Editing a minibinder against Vibrio MshF

The target is MSHA biogenesis protein MshF from Vibrio sp. HDW18, possibly a single domain of it: MTAWRALSNDAEHTALELAGLRITEQANRYKQQWILQDRPPQLYLGQDWIAVQHGWLFPTQDQRVDCHALLALLNPQRQILAQMPSVTSVDFAQGYRCTYQYGVSAQLSVELRAGHFAVYLKL

The starting minibinder is: MRRYRSTRRDLKRLAEEILRDKGGNPADYRVIIFLYDNDDEDIPSILVLILITPDGEVFIFFIVDDDDDDDEFTEEEIEALEEFIEEVLRQ

Predicted structure:
Amino acid sequence: MTAWRALSNDAEHTALELAGLRITEQANRYKQQWILQDRPPQLYLGQDWIAVQHGWLFPTQDQRVDCHALLALLNPQRQILAQMPSVTSVDFAQGYRCTYQYGVSAQLSVELRAGHFAVYLKL
Amino acid sequence: MRRYRSTRRDLKRLAEEILRDKGGNPADYRVIIFLYDNDDEDIPSILVLILITPDGEVFIFFIVDDDDDDDEFTEEEIEALEEFIEEVLRQ
């Protein structure tokens, strides 16, 4: 029995919980790839060169974080629910926060701060 | 010598300390920690913090531990956790 199921009472919350875990796992896999390739400044992913800071993906478009590319790279199955999320992005001096809003109250955030990566959910 | 260890006990205590420092009462929240480890030696473990508010809202924070020689949380990780807990308290 997993405590995971006990925390969510509907399918949308369960899907977001699993997506958060899968996104975190995928970020770990890219960091492992980065280590194995001798810590390059970019990784070739999805037919593009993607910038990396301390092993964590930092996709950009027009010198700003590209939160759509980030979600696509971290969750290749893309849609967690039937529709795309509303996306809010914030750039920091050494990182970003991408917030993906699903419906009225559910949010998934992916954050990089000075080389440290975190994922969090509000349900 | 080390950041906060990403074990159930250390993270729970840290989260409760931050809750208290930010004006919350930890006894009003359900604080759950578990470690997700898929047994693949090439993939670091994920430490999961779950906070359930008195109103039943669920907040989940995922922490990647990718440094085998250093179990302490960095200042930046602590700041992210503090922001997360501030958001929880805004309920």

All structures and outcomes here come from computation, and none has been measured.

1. The starting design is the first reference, meaning the best design so far. How does Y36F/V58L/E76D compare? Binder Tyr36 touches target Leu21, strand residue Val58 pairs its backbone with target Leu123, and helical Glu76 meets target Ala114 and His116. Prediction: Affinity is computed to be much lower. The mutant cannot be placed reliably on the target, so no contacts explain why these conservative edits cost so much.

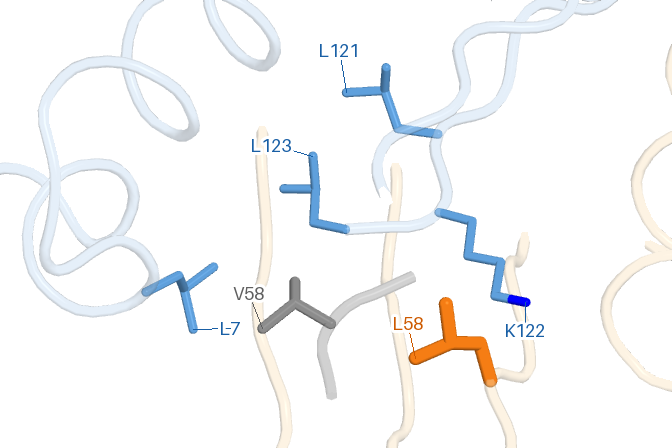
V58L overlaid on the reference pose near target Leu7 and Leu123, with the old side chain gray, the new one orange and target residues blue. Throughout, dashed lines are the polar contacts of just the one model drawn; the discussion ignores those that don't recur across predictions.

2. What does I32L/F34L/I43V do? On the binder's first strand, Ile32 grazes target Leu7 and Phe34 rests against target Trp4, while loop residue Ile43 meets target Asn28 and Arg29. Prediction: The mutant comes out behind. Leu32 makes no lasting contact, Leu34 shifts to target Leu7, and Val43 shifts to target Glu25. The smaller side chains at 34 and 43 may cover less surface.

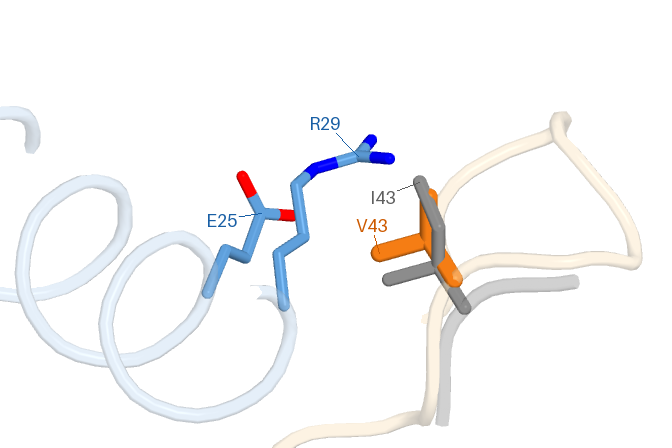
I43V near target Glu25 and Arg29, with the old binder overlaid on the new pose.

3. What about D42Q/F59K? Binder Asp42, in a loop, brushes target Gln32, and Phe59, on the third strand, lies against target Lys122. Prediction: The calculation strongly disfavors this pair and finds no dependable binding arrangement. Lys59 would put like charges together where a ring lay along the target's lysine, a plausible but unisolated cause.

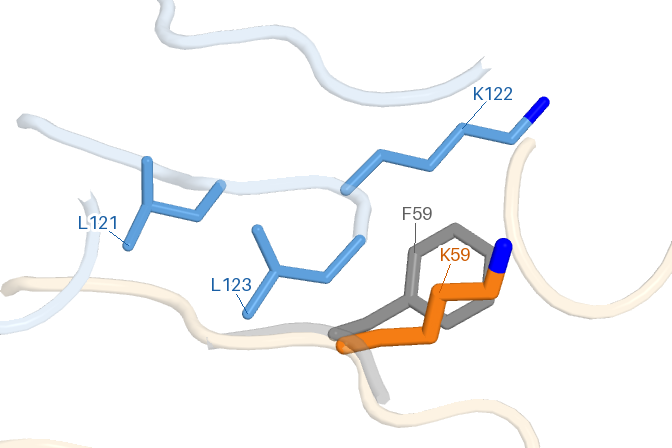
F59K overlaid on the reference pose near target Leu121, Lys122 and Leu123.

4. How does I43K/I60S fare? Binder Ile43 contacts target Asn28 and Arg29. Ile60, on the third strand, touches target Glu17 and Leu121 and shares backbone hydrogen bonding with the latter. Prediction: The effect is strongly negative, and the binder's position becomes uncertain. Lys43 may repel target Arg29, while Ser60 brings a polar group up to a leucine.

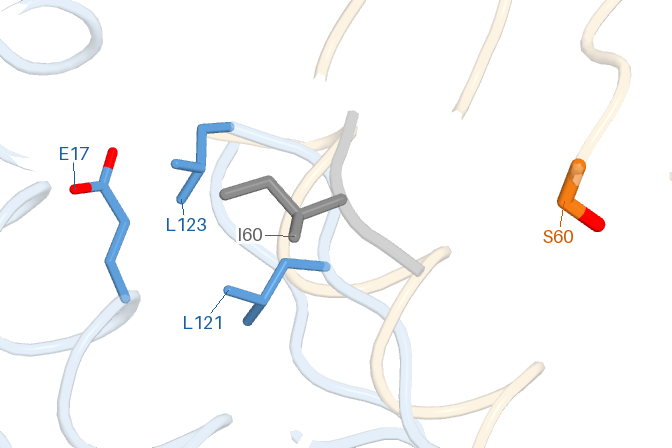
I60S overlaid on the reference pose near target Glu17, Leu121 and Leu123.

5. What happens with F34W/D42F? Binder Phe34 sits against target Trp4, and Asp42 only skims target Gln32. Prediction: The mutant comes out ahead and becomes the reference. Trp34 keeps the contact with target Trp4 and also reaches Arg5 and Leu7, whereas Phe42 still just skims Gln32. The larger indole ring may help by covering more surface, though the edits are not tested separately.

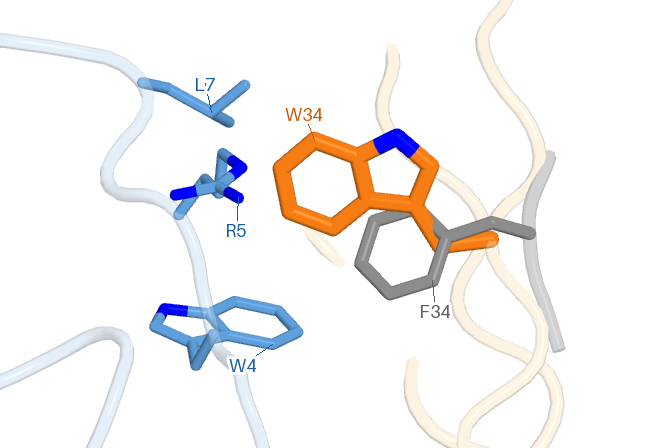
F34W beside target Trp4, Arg5 and Leu7.

6. What is the effect of I43F/E76Q? In this reference, binder Ile43 touches target Arg29 and Glu76 touches target His116. Prediction: Computed affinity is lower. Both new residues keep those partners, but binder Pro44 loses target Asn28 while Val64 gains target Thr24. A bulky ring at 43 may displace its loop.

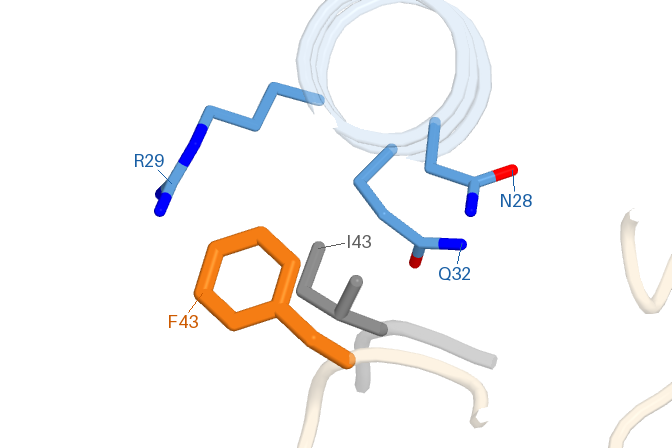
I43F beside target Asn28, Arg29 and Gln32.

7. Where does N38K/F59E/F61M land? Binder loop residue Asn38 is in marginal contact with target Glu25, Phe59 lies along target Lys122, and Phe61 covers target Ala118 and Tyr120. Prediction: It falls far behind, without a trustworthy model of the complex. Glu59 could in principle attract target Lys122, but that may not make up for removing aromatic surface from the pairing strand.

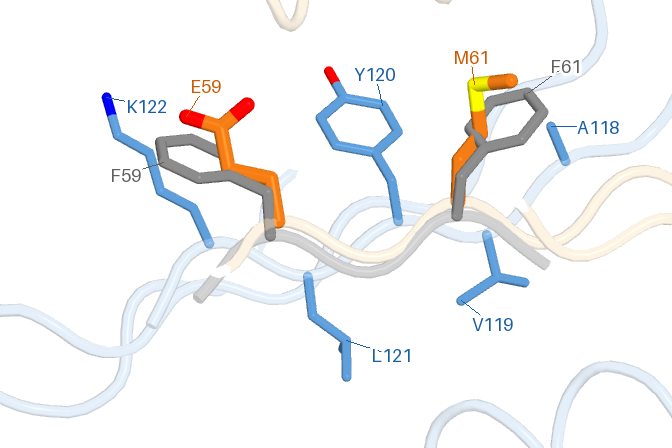
F61M and F59E beside target Ala118, Tyr120 and Lys122.

8. How does Y36N/F59D/F62T compare? Binder Tyr36 touches target Thr2 and Leu21 and hydrogen-bonds to Glu25, while Phe59 meets target Lys122. Phe62 sits among target Gly20, Leu21, Thr24, Val119 and Leu121, its backbone paired with Val119. Prediction: Expected affinity is much lower, and no clear placement emerges. Swapping these rings for small polar groups probably strips away much of the hydrophobic contact.

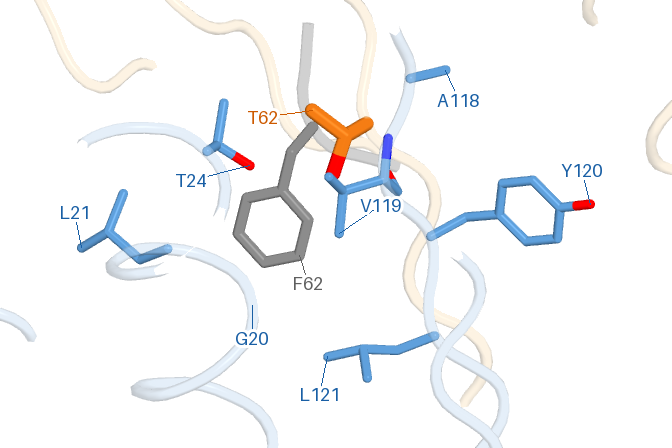
F62T overlaid on the reference pose near target Leu21, Thr24, Val119 and Leu121.

9. What does V58N/E76M/E77L do? Binder Val58 touches and backbone-pairs with target Leu123, while Glu76 and Glu77 on the second helix both meet target His116. Prediction: The result is essentially unchanged, and the reference stays. Asn58 keeps the backbone pairing and now touches target Leu7. Met76 still meets target His116, but Leu77 has no stable partner. Neither acid appears essential here.

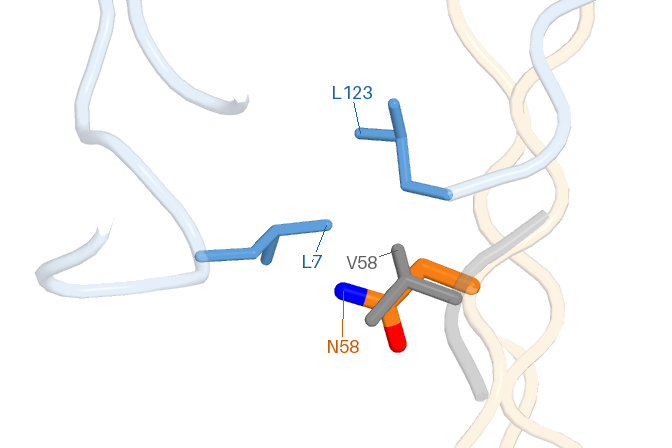
V58N beside target Leu7 and Leu123.

10. What about D10G/V58K/V64N? Binder Asp10, in the first helix, has no regular target contact. On the third strand, Val58 adjoins target Leu123 and Val64 touches target Asn28. Prediction: The calculation favors this mutant, which becomes the reference. Lys58 retains the Leu123 contacts and adds a salt bridge to target Glu17, Asn64 hydrogen-bonds to target Asn28, and Gly10 makes no steady contact. Binder Ile43 regains target Asn28, while Trp34 loses target Trp4 and Tyr36 loses target Glu25. Matching polar partners at both ends of the strand probably outweighs those losses, although no edit is isolated.

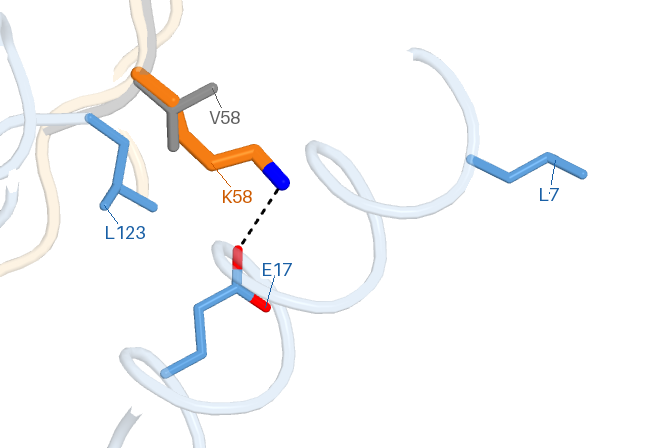
V58K beside target Leu7, Glu17 and Leu123.

11. How does I43A/I60A/F62K fare? Binder Ile43 now spans target Asn28, Arg29 and Gln32, Ile60 meets target Glu17 and Leu121, and Phe62 lies between the target's helix and strand. Prediction: The effect is heavily negative, leaving no credible bound arrangement. The alanines shed surface, and Lys62 would carry a charge into a largely nonpolar groove, the likeliest problem.

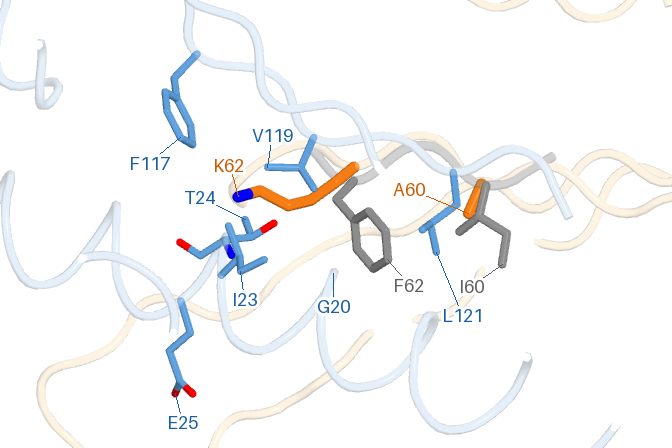
F62K and I60A overlaid on the reference pose near target Gly20, Thr24, Val119 and Leu121.

12. What happens with I60L/F84I/Q91Y? Binder Ile60 contacts target Glu17 and Leu121, helical Phe84 rests on target Tyr120, and terminal Gln91 hydrogen-bonds to target Lys122. Prediction: This mutant is disfavored. Leu60 and Ile84 keep their partners, Tyr91 touches target Lys122 without the hydrogen bond, and binder Phe62 loses target Leu121. The missing bond or a looser fit in the groove could be responsible.

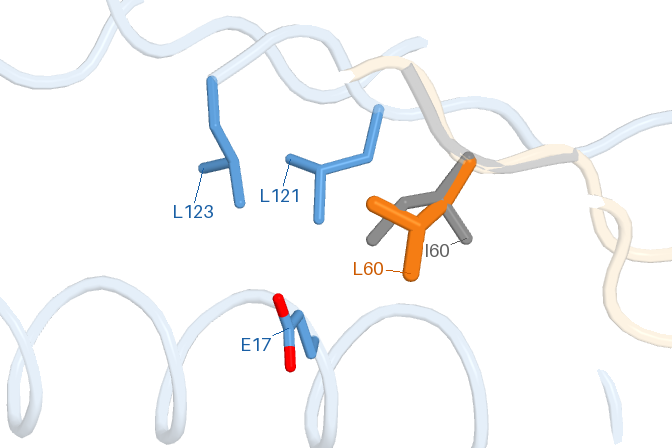
I60L beside target Glu17, Leu121 and Leu123.

13. Where does I43V/E57H/F62S land? Binder Ile43 touches target Asn28, Arg29 and Gln32, strand residue Glu57 grazes target Lys122 and Leu123, and Phe62 occupies the groove beside target Val119. Prediction: It trails by a wide margin. The binder adopts a different pose, with Val43 against target Gln32 and Leu36, His57 against target Lys122, and Ser62 hydrogen-bonded to target Asn28. The backbone pairing with Val119 is gone, suggesting that the ring at 62 helps hold the strand in register.

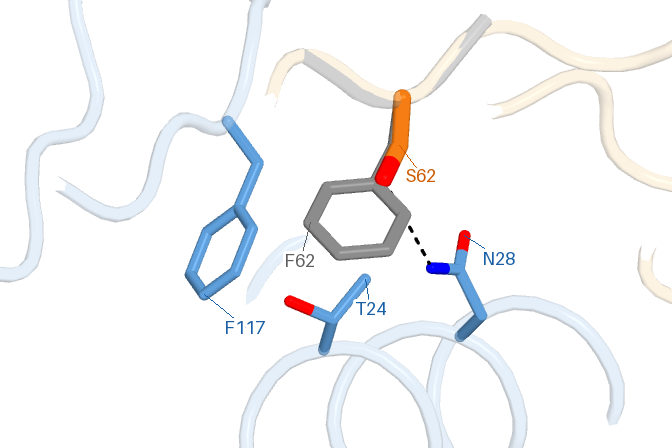
F62S near target Thr24, Asn28 and Phe117, with the old binder overlaid on the new pose.

14. What is the effect of I43Y/F59E/E77D? Binder Ile43 sits against target Asn28, Arg29 and Gln32, Phe59 against target Lys122, and Glu77 against target His116. Prediction: Modelled affinity is far lower, and the placement is unreliable. A ring at 43 and an acid at 59 have each appeared in losing mutants, so either may contribute.

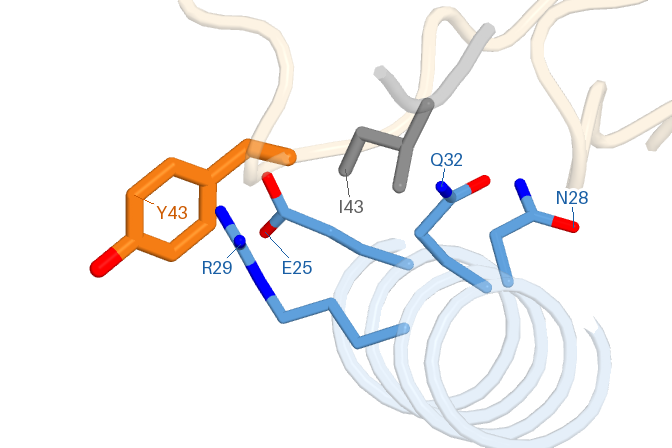
I43Y overlaid on the reference pose near target Asn28, Arg29 and Gln32.

15. How does I60A/F61I/E83S compare? Binder Ile60 touches target Glu17 and Leu121, and Phe61 covers target Ala118 and Tyr120. Helical Glu83 forms a salt bridge with target Arg113 but also sits near target Glu111. Prediction: It comes out about level, and the reference is kept. Ala60 retains its backbone pairing and contact with target Leu121, Ile61 keeps only target Tyr120, and Ser83 disengages. Losing a repulsion may offset losing the salt bridge. The tolerance of Ala60 points to the other edits in mutant 11.

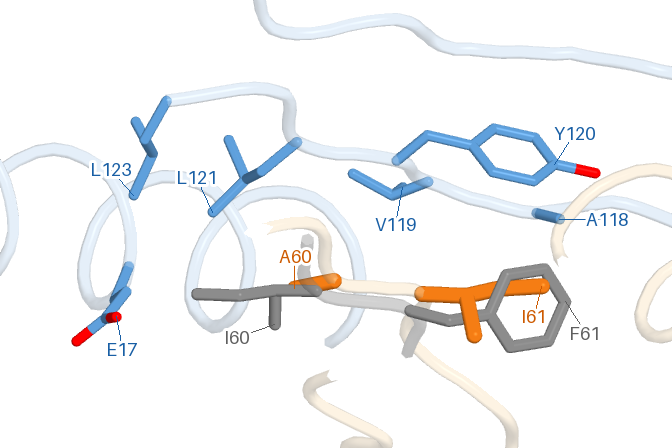
I60A and F61I beside target Glu17, Ala118, Tyr120 and Leu121.

16. What does Y36R/F62L/E77L do? Binder Tyr36 touches target Leu21, Phe62 fills the groove by target Thr24, Val119 and Leu121, and Glu77 meets target His116. Prediction: The effect is negative. Arg36 keeps Leu21 and forms a salt bridge with target Glu25, but binder Asp40 loses its own with target Arg29. Leu77 still touches His116. Leu62 preserves the backbone pairing yet no longer reaches Thr24 or Leu121, so it probably underfills the groove.

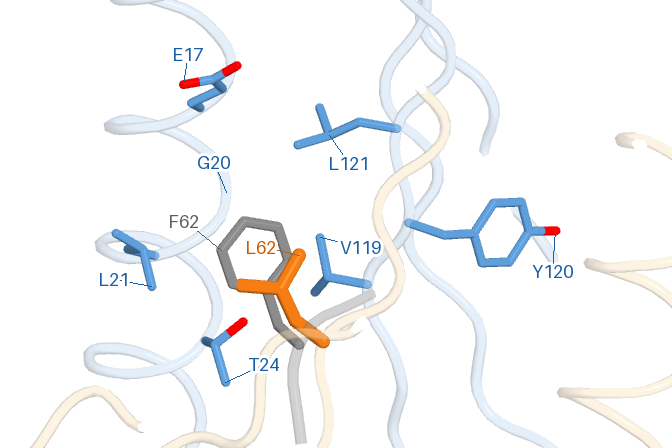
F62L beside target Leu21, Thr24, Val119 and Leu121.

17. What about I60P/F62K? Binder Ile60 and Phe62 pair their backbones with target Leu121 and Val119, respectively, and their side chains face the target's helix. Prediction: The pair is sharply disfavored, with no convincing complex. Proline lacks the amide hydrogen used in strand pairing, and Lys62 again offers charge to a nonpolar site.

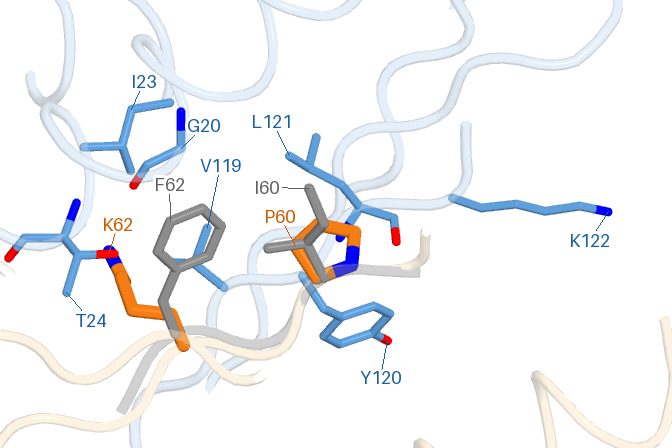
F62K and I60P overlaid on the reference pose near target Thr24, Val119 and Leu121.

The best design overall is mutant 10, which carries D10G/F34W/D42F/V58K/V64N and comes out far ahead of the start in the prediction, with a confidently modelled interface: MRRYRSTRRGLKRLAEEILRDKGGNPADYRVIIWLYDNDDEFIPSILVLILITPDGEKFIFFINDDDDDDDEFTEEEIEALEEFIEEVLRQ

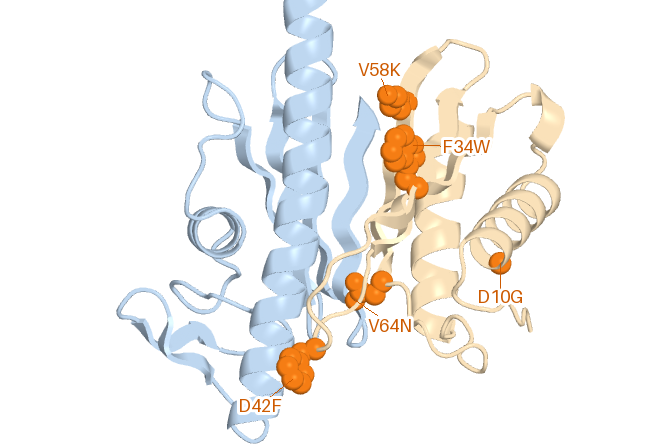
The final complex, with the target pale blue, the binder pale orange and side chains that differ from the start as orange spheres.

What does this target want from a binder? The predictions favor a strand whose backbone at 58, 60 and 62 pairs with target Leu123, Leu121 and Val119. Along it, they favor phenylalanine at 62 to fill the groove and at 59 to lie along target Lys122, while 60 and 61 accept smaller nonpolar residues in one combination. At the strand's ends, Lys58 and Asn64 suit target Glu17 and Asn28.

Around that strand, the favored design keeps binder Ile43 against target Asn28, Arg29 and Gln32, Tyr36 and Ile46 against target Leu21, and Phe84 against target Tyr120. Trp34 and Phe42 arrive together with a predicted gain, though Trp34's contact with target Trp4 does not last. The acids at 76, 77 and 83 appear replaceable in some combinations.

The calculations argue against charge at 59, smaller or charged residues at 62, proline in the paired strand, and replacing Ile43. Because every mutant combines edits, these preferences remain inferences.